The surface this nanobody covers is a small patch of helix and loop, where hydrophobic side chains lie among glutamines and aspartates. It belongs to the carrier domain of the reducing polyketide synthase Preu2 from Preussia isomera.

Target sequence: SSSHDIIRNGLVERLSVLLQVDVKQIDEDISLLDMGIDSLVASEIGSWARKELRVQIPHSMIFGGASVANIVDFAVAHL

Starting nanobody: QVQLVESGGGLVQPGRSLRLSCAASGYTIRIIRMAWYRQAPGKQRELVASIYNGGRTNYADSVKGRFTISRDNGKNTVYLQMNSLKPEDTAVYYCNVIKDDYWGQGTQVTVSS

A model of the two together, with the target as the first chain:
Amino acid sequence: SSSHDIIRNGLVERLSVLLQVDVKQIDEDISLLDMGIDSLVASEIGSWARKELRVQIPHSMIFGGASVANIVDFAVAHL
Amino acid sequence: QVQLVESGGGLVQPGRSLRLSCAASGYTIRIIRMAWYRQAPGKQRELVASIYNGGRTNYADSVKGRFTISRDNGKNTVYLQMNSLKPEDTAVYYCNVIKDDYWGQGTQVTVSS
């Protein structure tokens, strides 16, 4: 859907900046943990979601092995 | 764009070791996933080993316990340590960071008496 695409693209772009990687490397099915996130990056993603989407993403979801796809689905469901 | 250069191949006797290197050119980009593939003559290219930025590794069953994938923190280089080499490991070895996006010339590994 349009909402999924917009949120996914925003999250991917934010991750590419925070992790200093090319967006093409960000497969939506790879967990954020496998991408090498730390607590600072996770906090920045949470802040981004709260400010841009008005959605609170649980830290337990991120550190529980969520992928980009999982986070996008969660965010869309809580708009 | 990421450019990858494979090196370290050669001709070795069975039971010996080789260390392959894959160096990313130029920029400050980081690598989320690095994978080594190999292709023997007349066969399809197959995944050998992979390593994620978070540290998780995977290996093909045929190389488990013999091959080790690693990377050099602070450098854009990933390694494949190949121990106890067998003739069936003979192949061209390729590295790849963007699945199905780019394949270089690879590095030839030949294991023969």

Every structure and binding outcome here comes from computation, not experiment. Residues are numbered sequentially along each chain, without an antibody numbering scheme.

In the starting model, the binder's CDR1 loop places R30 against target Q20, and I32 against target V21, Q25, I26 and M35. In CDR2, binder Y52, N53, G54 and R56 gather around target D34. Each design below mutates the template, meaning the best design so far.

We begin with Y52->L, which replaces a CDR2 tyrosine resting against target I30 and D34. It is worth a look, because it is predicted to impair binding severely. The complex can no longer be modelled with confidence, which suggests that leucine, though hydrophobic, cannot stand in for the broad ring.

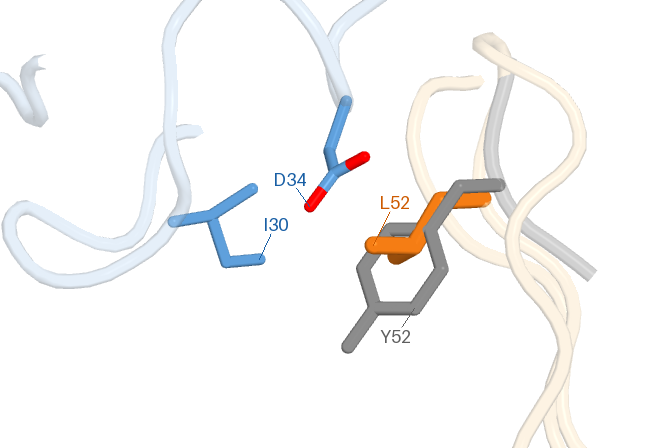
Y52->L near target I30 and D34, with the old side chain gray, the new one orange and target residues blue. Here and below, any dashes link polar atoms that lie close in one sampled model; a bond that most other predictions lack is treated as absent in the text.

Next is I31->P, at a CDR1 residue that only grazes target Q25. The predicted call is reduced binding. Proline grazes Q25 too, and binder I29 settles against target Q20, V21 and D22, but binder R30 loses its backbone hydrogen bond to Q25. Proline's restricted backbone may distort the loop.

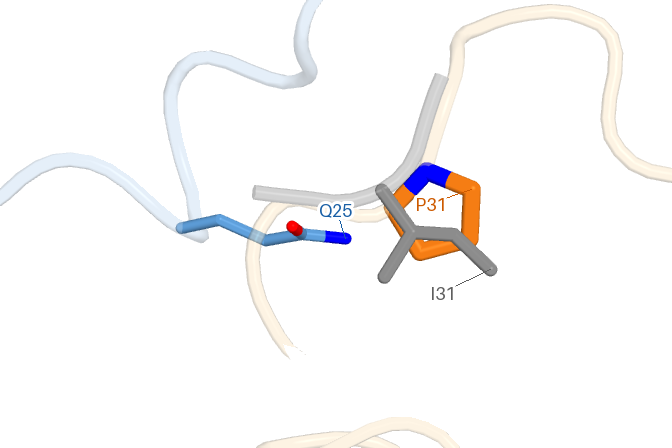
I31->P beside target Q25.

The binder is changed by I29->F, where the CDR1 isoleucine just brushes target Q20. What follows is a predicted enhancement of binding. Phenylalanine lies across target Q20, V21 and D22, while target Q25 gains a hydrogen bond from binder Y27 and contact with binder I98. The larger ring probably covers surface that isoleucine leaves exposed. This design becomes the template.

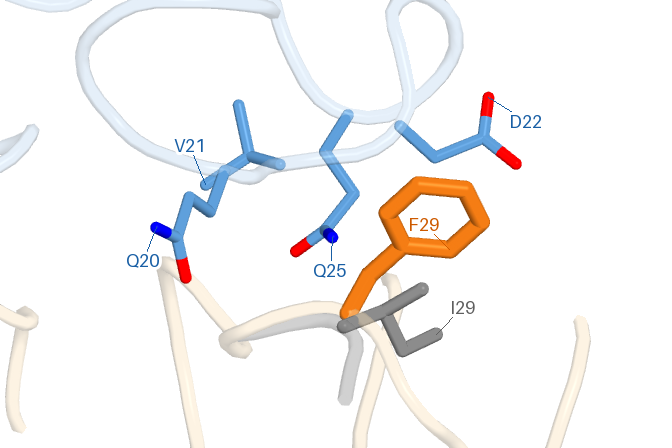
I29->F with target Q20, V21, D22 and Q25.

Y52->W enlarges the ring that meets target I30 and D34. With this mutation, the modelled complex seems about as tightly bound. Tryptophan keeps both contacts, so either aromatic residue appears to serve. The template retains tyrosine.

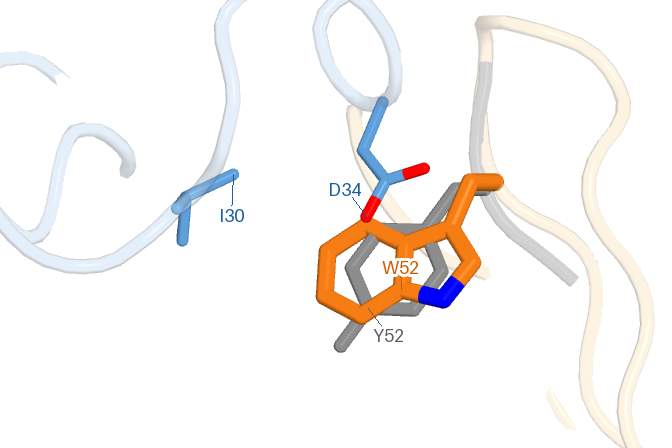
Y52->W with target I30 and D34.

I32->V shortens a CDR1 residue that nestles against target V21, Q25 and M35 and makes a backbone hydrogen bond to Q25. This change weakens predicted binding. Valine keeps all those partners, although binder Y27 loses its hydrogen bond to Q25. With one carbon fewer, valine may fill the space less snugly.

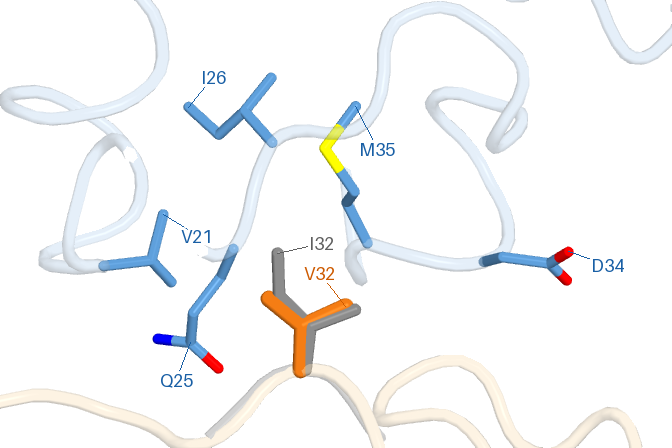
I32->V among target V21, Q25, I26 and M35.

Y52->S swaps the ring on target I30 and D34 for a small polar side chain. It deserves attention because it sharply impairs computed binding. No reliable bound arrangement emerges. Taken with leucine and tryptophan, serine points to a need for an aromatic face here, which a hydroxyl alone cannot meet.

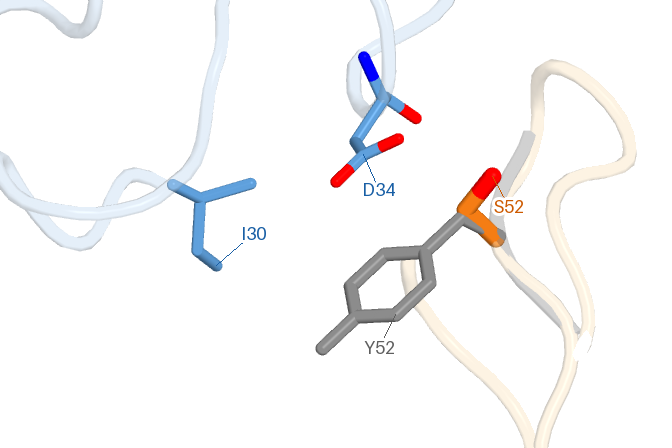
Y52->S laid onto the template's pose, with target I30 and D34.

Now consider I32->P, at the isoleucine touching target V21, Q25 and M35. The prediction is greatly reduced binding, and the binder's placement becomes uncertain. Proline has no amide hydrogen to donate and little reach, so it could compromise both the backbone bond to Q25 and the packing.

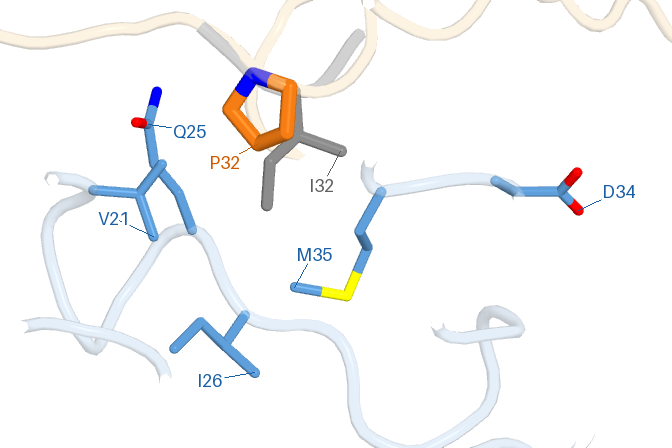
I32->P with target V21, Q25, I26 and M35.

With I32->W, the same position facing target V21, Q25 and M35 receives a bulky double ring. A large predicted impairment follows, leaving no trustworthy structure to inspect. Tryptophan is probably too big for a space in which valine seems too small.

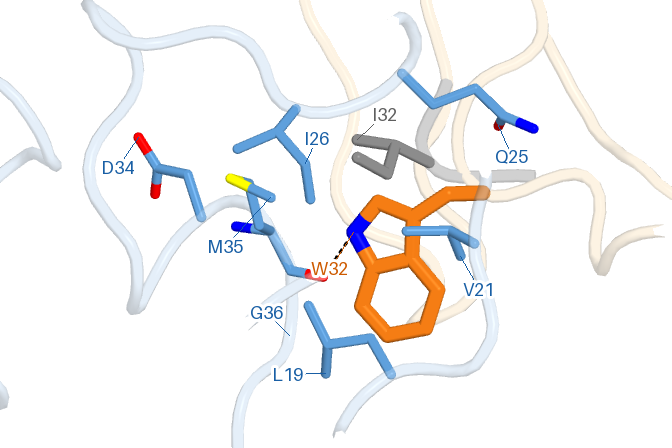
I32->W amid target L19, V21, Q25, I26 and M35.

N53->L replaces a CDR2 asparagine that touches target M35, hydrogen bonds to its backbone, and shares a backbone-to-backbone bond with target D34. With leucine, the modelled complex seems more tightly bound. The hydrogen bond to M35 goes, but the packing and the D34 bond stay, and binder R30 gains a hydrogen bond to the backbone of target L19. A nonpolar side chain plausibly suits methionine better and costs less to remove from water. The template now carries I29->F + N53->L.

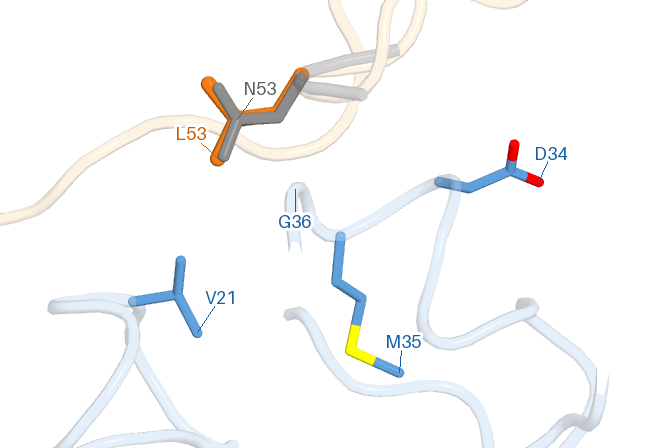
N53->L with target V21, D34, M35 and G36.

G54->S adds a side chain to the CDR2 glycine whose backbone bonds to that of target D34. The addition weakens computed binding. Serine keeps that bond and adds both packing and another hydrogen bond to D34, yet binder L53 loses its own backbone bond there. The new contacts apparently fail to repay the disturbance to the loop.

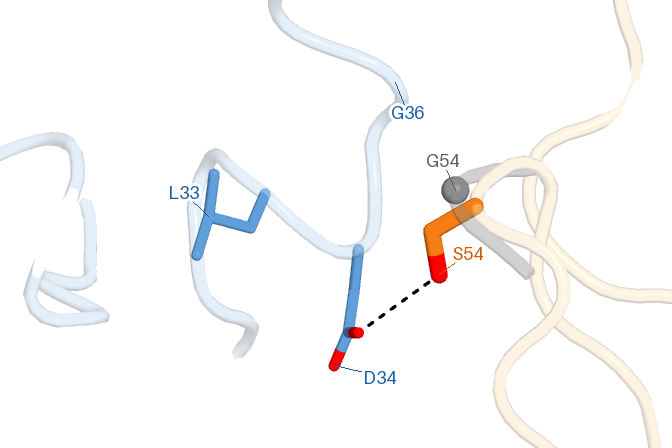
G54->S near target L33, D34 and G36.

G54->R puts a long, charged residue at the same backbone contact with target D34. It is instructive because predicted binding falls steeply. Arginine reaches instead for the backbone of target G36 and I37. Both backbone bonds to D34 disappear, as does the packing of binder L53 on target M35. Glycine's small size or flexibility probably lets CDR2 sit close.

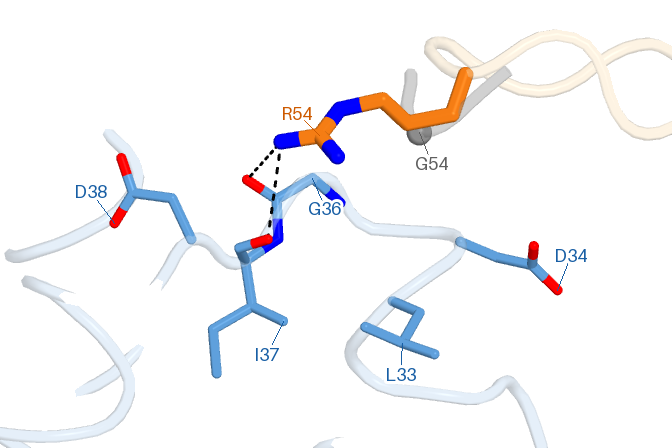
G54->R with target D34, G36, I37 and D38.

Back in CDR1, I31->Q alters the residue that skims target Q25. The predicted call is no real change in binding. Glutamine also makes only glancing contact, which supports the idea that proline's penalty here comes from the backbone. The template keeps isoleucine.

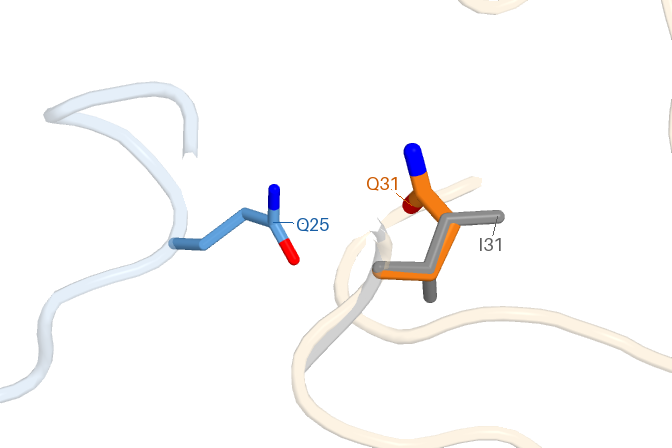
I31->Q beside target Q25.

The binder is next changed by K99->Y, at a CDR3 lysine that forms a salt bridge with target D27. No net effect on computed binding follows. Tyrosine gives up the bridge and leans on target Q25, so either the two interactions balance or neither contributes much.

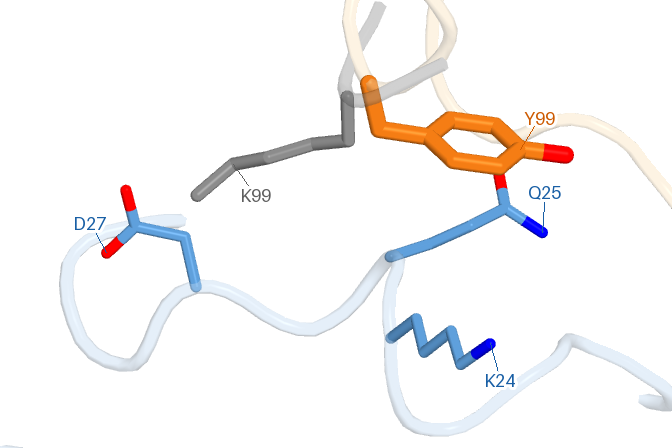
K99->Y with target K24, Q25 and D27.

K99->N replaces that lysine, still paired with target D27 in the template, with a short neutral residue. With asparagine, the modelled complex seems about as tightly bound. The new side chain hardly reaches target K24 and Q25, suggesting that the bridge adds little, as is common for charge pairs exposed to water. The template is unchanged.

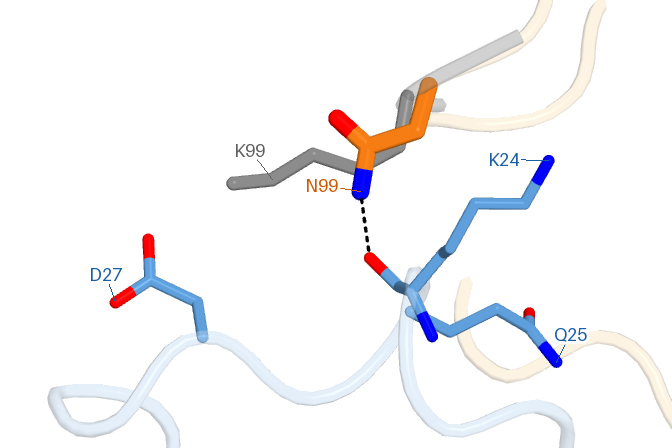
K99->N with target K24, Q25 and D27.

R56->E reverses the charge of a CDR2 arginine that lies against target D34 and forms a salt bridge with it. The reversal weakens predicted binding. Glutamate still touches D34, bringing two negative charges together. Repulsion and the lost bridge are both likely contributors, and this design cannot separate them.

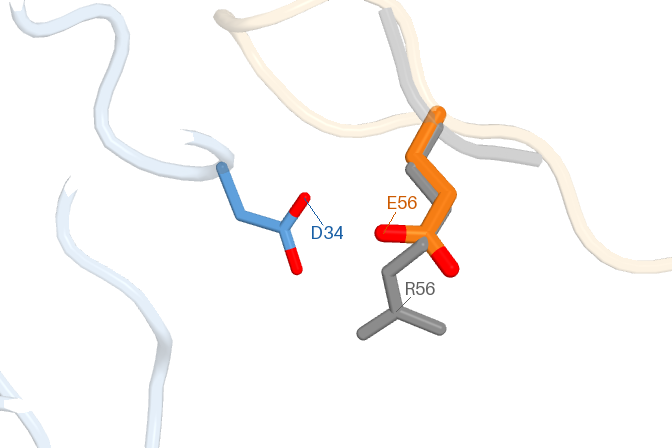
R56->E beside target D34.

Y52->W returns on the current template, where the tyrosine rests only on target D34. It merits a second look because it again doesn't move predicted binding appreciably. Tryptophan reaches target I30 as well as D34, while binder R56 loses its packing on D34, perhaps an even trade. Tyrosine stays.

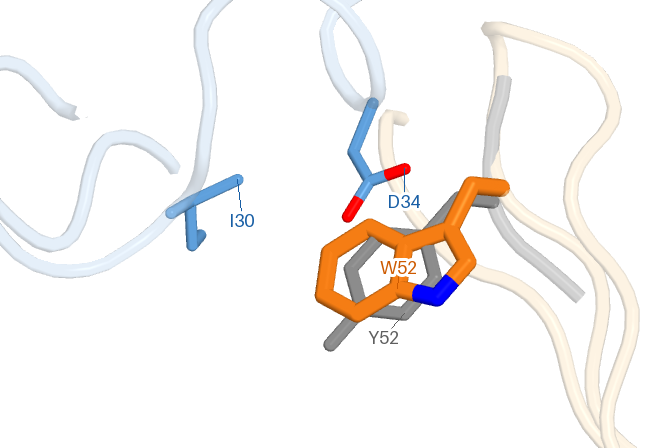
Y52->W on the current template, with target I30 and D34.

The best design overall is I29->F + N53->L. Its interface is confidently modelled, and it is predicted to bind far better than the starting nanobody.

Final sequence: QVQLVESGGGLVQPGRSLRLSCAASGYTFRIIRMAWYRQAPGKQRELVASIYLGGRTNYADSVKGRFTISRDNGKNTVYLQMNSLKPEDTAVYYCNVIKDDYWGQGTQVTVSS

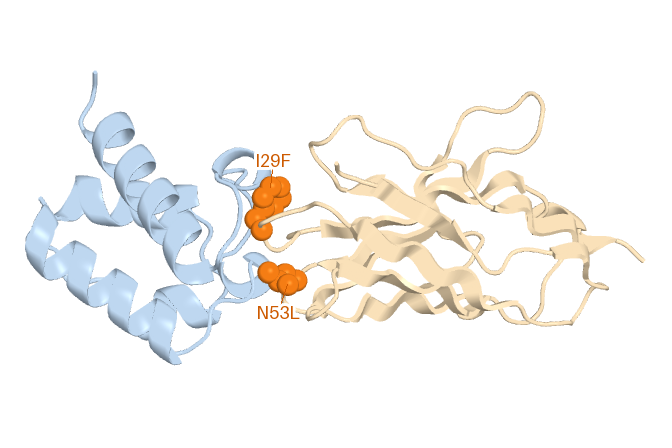
The whole final complex, with the target pale blue, the binder pale orange and the side chains changed by I29->F + N53->L as orange spheres.

Against this target, the predictions favor an interface carried by CDR1 and CDR2. In CDR1, that means phenylalanine at binder position 29 over target V21, D22 and Q25, and isoleucine at 32 against target V21, Q25 and M35. Binder R30 supplies hydrogen bonds, though no mutation tests it. In CDR2, they favor tyrosine or tryptophan at 52, nonpolar leucine at 53 against target M35, glycine at 54 to preserve the backbone pairing with target D34, and arginine at 56 to complement that aspartate's charge.

Binder positions 31 and 99 look more forgiving. The changes to avoid are proline at 31 or 32, a smaller or much larger residue at 32, loss of the ring at 52, a side chain at 54, and a negative charge at 56.